Client: The target is a response regulatory domain-containing protein from Xanthobacteraceae.

Its sequence: MGNGTAVGAAQAGSTEGGYVITMGDQPTLSGRRVFIVEDETLVAMMIEGMLEELGATVVGNESRSDDALNFVASRHGEIDVAMLDLNLGTGHSYAIAEAIAGHGIPIVFSTGYTDGAIDAAWRSWPVLNKPFQLADLHGALARALDARAA

The starting binder: SRRALFKLYAKRSRRKAKLYLEAMEEFIEKNPGILDNPAFVENFERFKELFVKINEEDISEEDFVATYDEMDDIVPNVVKLILEFKRRKRQ

The predicted pose of the binder on its target:
Amino acid sequence: MGNGTAVGAAQAGSTEGGYVITMGDQPTLSGRRVFIVEDETLVAMMIEGMLEELGATVVGNESRSDDALNFVASRHGEIDVAMLDLNLGTGHSYAIAEAIAGHGIPIVFSTGYTDGAIDAAWRSWPVLNKPFQLADLHGALARALDARAA
Amino acid sequence: SRRALFKLYAKRSRRKAKLYLEAMEEFIEKNPGILDNPAFVENFERFKELFVKINEEDISEEDFVATYDEMDDIVPNVVKLILEFKRRKRQ
């Protein structure tokens, strides 16, 4: 009985389409279009830099609730996933979340240290606590994108 | 070519550095109390010092990369400090 010859590495790269035939084509956020809502400019820029490292495109970066709502209303077709600060200085961002989700766009929430618990209606989406690492951002966005496909 | 790739890298890096500096200045303008934090001031003053250096006409490629890497490392430290500042304001 052969043992373990086809250990763990069998896979995905051998399909008929040749997809993933090179391990250099790791799943990434390459080409994904991300909308950011974050009221601190420096935090938003750091997030944008992380997304660029992951190969994503930032299609919008809004700091105010009304600007974010206008962006979603007019440009929702350009968004693959949104990254939404839970607390935007003037209150929670749930109206923006409702607008985004109403177009079928997945969400990753970000929270500050003193933000309250996310409302039950939104707990199925990933939540990142600021500050977070590049790997955490990648995982949360990938999970959000995968949940939409399901 | 390597020189053309470095020129693109340098142009992008200088632009990002300028935008980071402007964002730090914007935060200070809106939250002047942050200047009472010596760690913030140290990071901000160092960032400004490096900003002057990265824009020198005769900076070598090696010095440019080292300078920008240090600037890029300062940003997360500043982000941590401004998030801590905002936490204390809400107490």

Consultant: All the structures and binding effects discussed here are computed predictions, not measurements.

Client: What does Leu83Asp/Arg90Ser do to the binder?

Consultant: It is predicted to diminish binding, so the starting binder remains the reference, our best design so far. On binder helix 4, Leu83 rests against target Lys130, whereas Asp83 meets target Gly112 and hydrogen-bonds to the Tyr113 backbone. Ser90 gives up a salt bridge to target Asp115. The binder also shifts, separating its Lys16 from target Glu52 and its Ile82 from target Leu42. The new hydrogen bond apparently cannot offset these losses, though neither swap can be blamed alone.

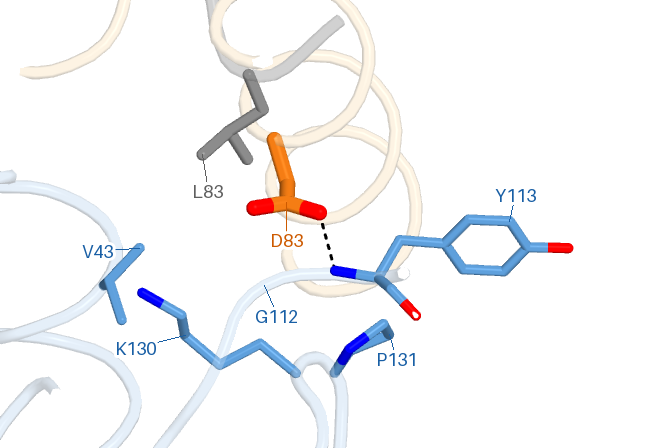
Binder Leu83Asp, with the old side chain gray, the new one orange, and target residues including Gly112, Tyr113 and Lys130 blue. The close-ups each come from a single predicted structure, whose polar contacts are dashed; a bond that most other predictions lack is treated as absent in the text.

Client: And Tyr20Val/Glu26Ser/Arg90Ser?

Consultant: Predicted binding is about the same, and the reference stays. On binder helix 1, Val20 keeps tyrosine's contact with target Met45, but Ser26 loses the hydrogen bond to target Thr41. Ser90 only grazes target Thr114, and the binder moves, taking its Leu19 off Met45. The Thr41 bond and Asp115 salt bridge seem dispensable in this combination.

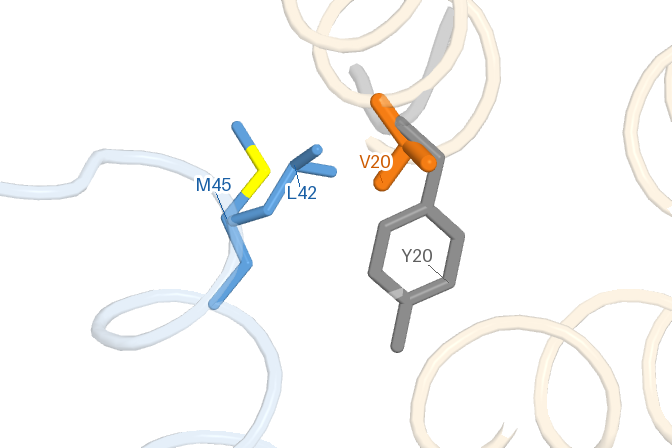
Binder Tyr20Val beside target Leu42 and Met45.

Client: How about Pro76Gln/Arg87Leu?

Consultant: It is predicted to bind about as well, and is not kept. On helix 4, Gln76 merely brushes target Met46, as proline does, along with Gln133. Leu87 lies against target Tyr113 and Thr114 just like arginine, suggesting that this contact needs no positive charge. Binder Leu19 and Ala23 lose contact with target Met45 and Thr41, respectively, at no evident net cost.

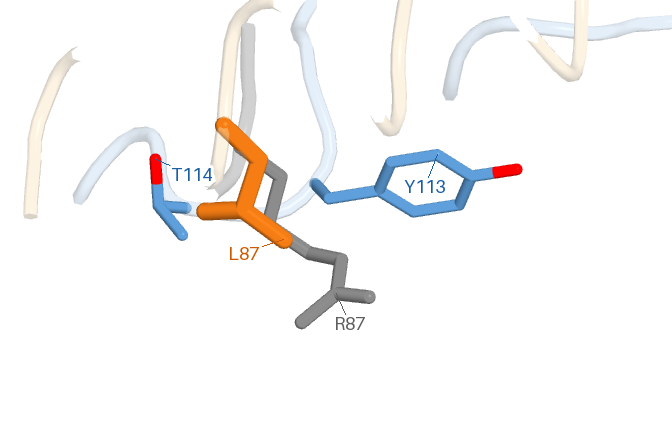
Binder Arg87Leu beside target Tyr113 and Thr114.

Client: What does Val65Ile do?

Consultant: It leaves predicted binding essentially unchanged, so the reference stands. Neither side chain at this helix 4 position makes lasting contact with the target.

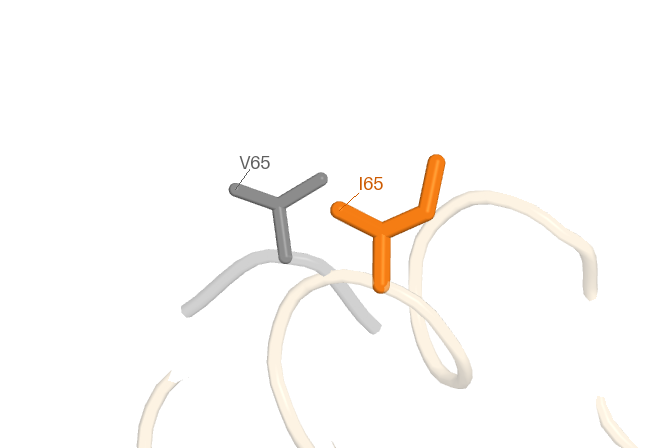
Binder Val65Ile, with no target residue near enough to draw.

Client: And Val79Asn?

Consultant: That design is predicted to bind far worse and is dropped. Val79, on helix 4, nestles against target Leu42 and Met46; with asparagine, the binder cannot be placed reliably. The likely reason is that a polar amide sheds water at this hydrophobic patch without gaining hydrogen bonds in return.

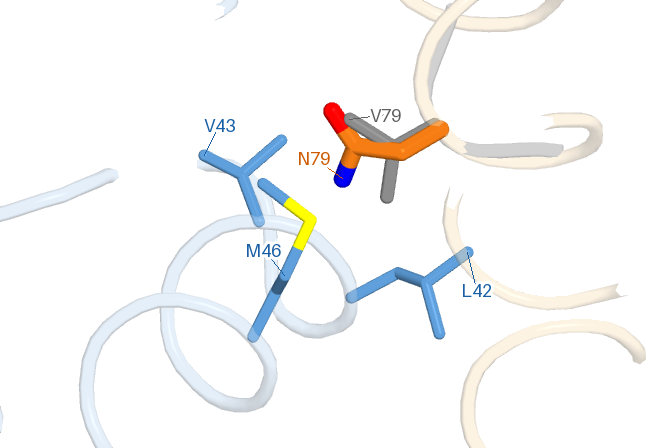
Binder Val79Asn overlaid on the earlier design's pose, beside target Leu42, Val43 and Met46.

Client: What happens with Arg12His/Glu26Ile?

Consultant: The pair is predicted to diminish binding sharply, so the reference holds. Binder position 12, on helix 1, has no stable target contact either way, while Ile26 loses the hydrogen bond to target Thr41. The Ser26 design loses that bond too without apparent harm, so the contacts don't fully explain this drop.

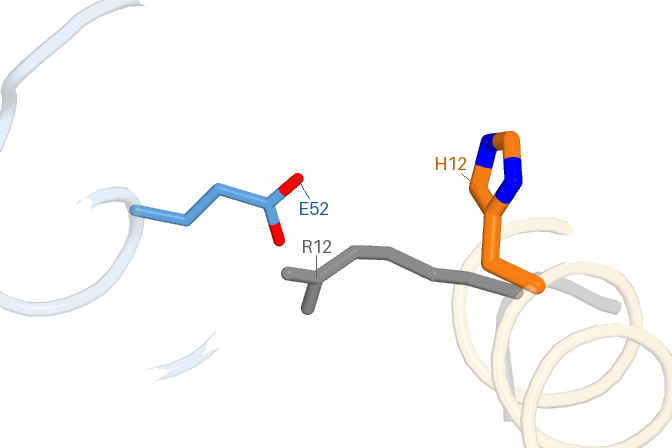
Binder Arg12His with target Glu52.

Client: And Tyr20Met/Glu26Tyr/Val78Met?

Consultant: This design is predicted to bind much worse and is set aside. In the reference, binder Tyr20 leans on target Met45, Glu26 bonds to target Thr41, and Val78, on helix 4, skims target Leu42. The variant's placement is too uncertain to show new contacts. Larger side chains at 26 and 78 might crowd the site, but no swap is isolated.

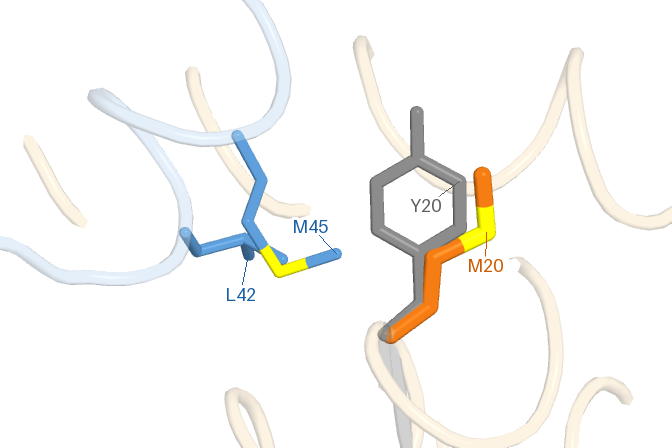
Binder Tyr20Met overlaid on the earlier design's pose, beside target Leu42 and Met45.

Client: What about Lys16Met/Glu26Thr/Ile82Met?

Consultant: These swaps are predicted to diminish binding greatly, and none is kept. They replace the binder's salt-bridge partner for target Glu52, its hydrogen-bond partner for Thr41 and a branched side chain against Leu42. Methionine cannot form that salt bridge, which may matter, but no dependable pose emerges to tell us.

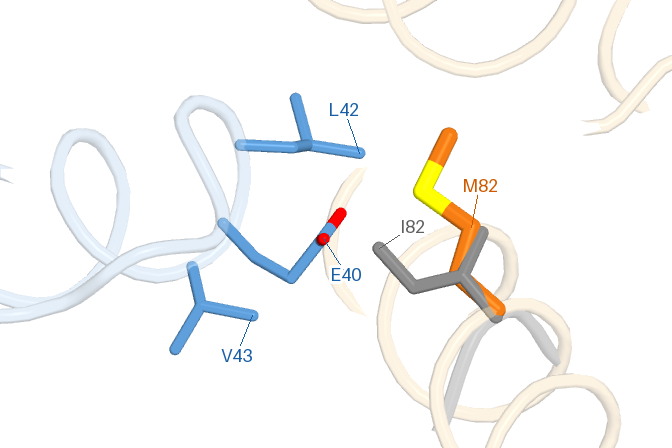
Binder Ile82Met overlaid on the earlier design's pose, beside target Glu40, Leu42 and Val43.

Client: How does Arg12Met/Leu19Gly fare?

Consultant: It is predicted to boost binding and becomes the reference. On helix 1, Met12, like arginine, has no consistent target partner, and Gly19 hardly reaches target Met45, which leucine lies against. Removing bulk might let the helix settle more comfortably, but the contacts offer no clear explanation, and either swap could be responsible.

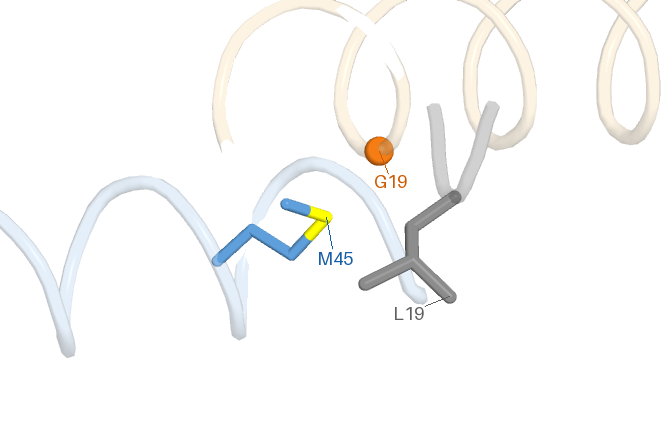
Binder Leu19Gly beside target Met45.

Client: And Leu5Ile/Lys16Leu/Ala23Val on that reference?

Consultant: The design is predicted to bind far worse and is discarded. All three sit on helix 1: Leu5 has no regular target contact, Lys16 pairs with target Glu52, and Ala23 fits against target Thr41 and Leu42. The variant has no trustworthy pose. Losing the charge at 16 or crowding the site at 23 could each contribute.

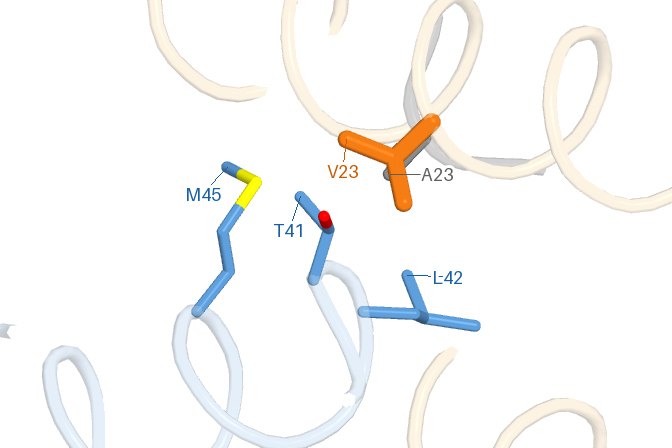
Binder Ala23Val overlaid on the earlier design's pose, beside target Thr41, Leu42 and Met45.

Client: What does Leu5Phe do?

Consultant: Predicted binding hardly moves, so leucine stays. Neither it nor the larger aromatic ring engages the target steadily.

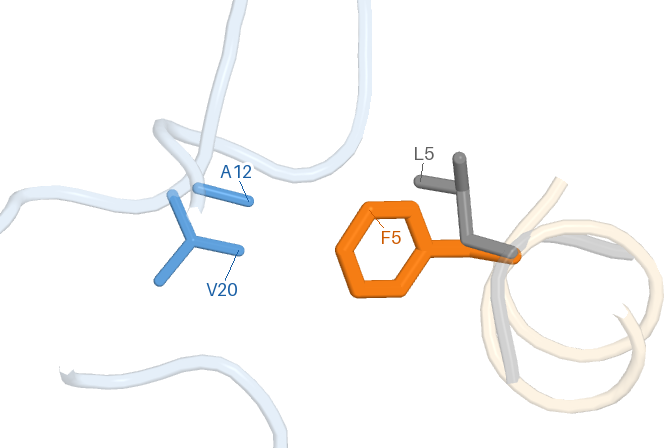
Binder Leu5Phe, with the old binder overlaid on the new pose, near target Ala12 and Val20.

Client: And Leu83Met?

Consultant: It is predicted to bind about equally well and is not adopted. Leu83 touches target Lys130 and Pro131, while methionine keeps only Lys130. The binder shifts, bringing its Val75 onto target Leu42 and its Arg90 onto target Thr114, so gains and losses may cancel.

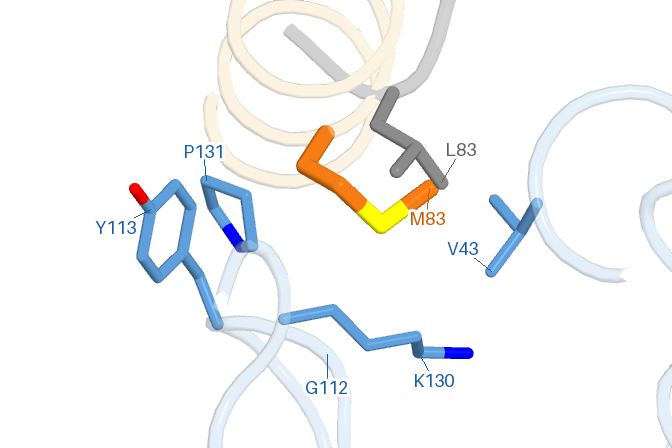
Binder Leu83Met among target residues including Lys130 and Pro131.

Client: How about Pro76Tyr?

Consultant: This swap is predicted to boost binding, giving a new reference. Proline only brushes target Met46, whereas tyrosine lies against target Pro131 and Gln133 and hydrogen-bonds to Gln133 as the binder repositions. Its broad ring and polar group plausibly suit this loop, which Gln76 scarcely reaches. Replacing proline may also steady helix 4, though the glutamine design shows no net gain from that.

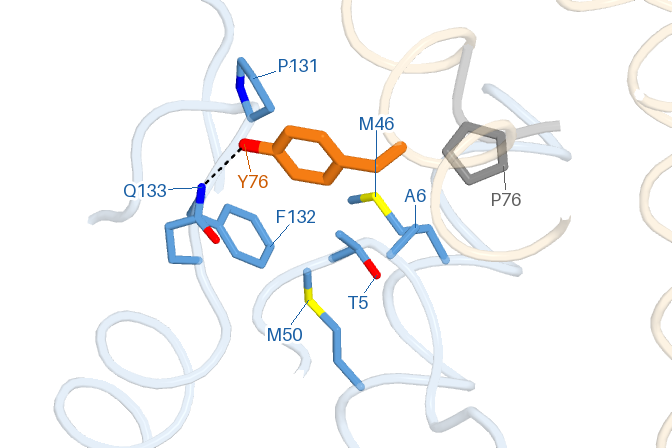
Binder Pro76Tyr among target residues including Met46, Pro131 and Gln133.

Client: And Met12Arg/Val65Ile/Asp72Asn?

Consultant: The design is predicted to bind better and takes over as the reference. None of these binder positions holds a steady target contact before or after, so contacts don't explain the gain. Asn72 removes a negative charge from helix 4 and Arg12 restores a positive one, which might suit an acidic target, but no single swap can be credited.

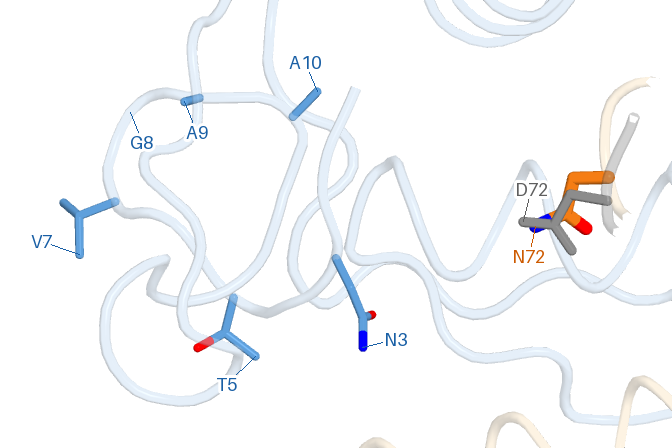
Binder Asp72Asn near target residues including Asn3, Thr5 and Val7.

Client: What does Phe27Tyr/Leu83Met do?

Consultant: Predicted binding stays level, and the reference is unchanged. On helix 1, either ring at 27 rests on target Glu40. Met83 again keeps target Lys130 and loses Pro131, while binder Tyr76 picks up target Phe132 and binder Val79 reaches Pro131. The packing seems simply to be redistributed.

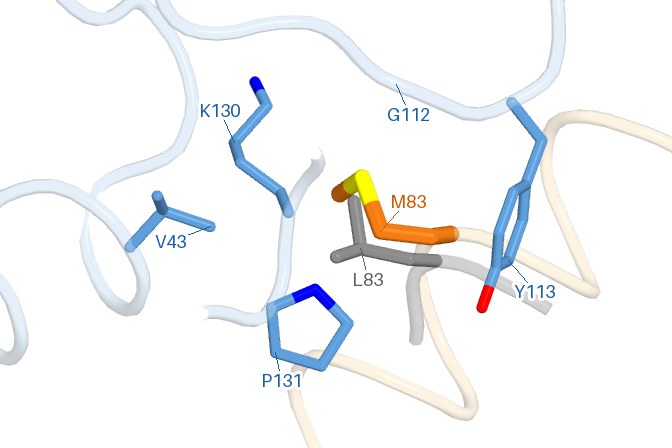
Binder Leu83Met with target residues including Tyr113, Lys130 and Pro131.

Client: Which design is best overall?

Consultant: The current reference, which carries Leu19Gly/Val65Ile/Asp72Asn/Pro76Tyr, with arginine back at 12. It is predicted to bind far better than the start, and its interface is modelled with confidence.

Its sequence: SRRALFKLYAKRSRRKAKGYLEAMEEFIEKNPGILDNPAFVENFERFKELFVKINEEDISEEDFIATYDEMNDIVYNVVKLILEFKRRKRQ

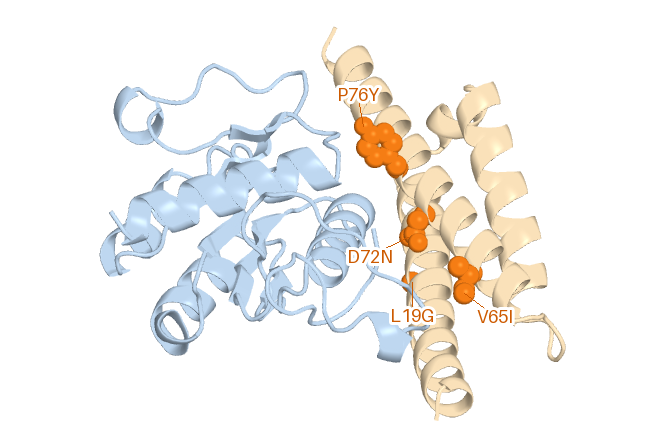
The final complex, with the target pale blue, the binder pale orange, and side chains that differ from the start as orange spheres.

Client: So what does this target want from a binder?

Consultant: The predictions favor hydrophobic cover for target Leu42, Val43, Met45 and Met46, supplied by binder Tyr20, Ala23 and Met24 on helix 1 and Val75, Val78, Val79 and Ile82 on helix 4. The clearest case is for a nonpolar side chain at 79. Against the target loop from Lys130 to Gln133, they favor tyrosine at binder position 76 and accept leucine or methionine at 83.

Around that core, binder Lys16 and Lys86 form salt bridges with target Glu52 and Glu40, and binder Glu26 hydrogen-bonds to target Thr41. Glycine at 19 and either phenylalanine or tyrosine at 27 appear acceptable, while 87 and 90 seem tolerant.

The predictions argue against asparagine at 79. They also suggest caution with aspartate at 83, hydrophobic replacements for Lys16, more bulk at 23, and branched or aromatic residues at 26, though those warnings all come from combined swaps.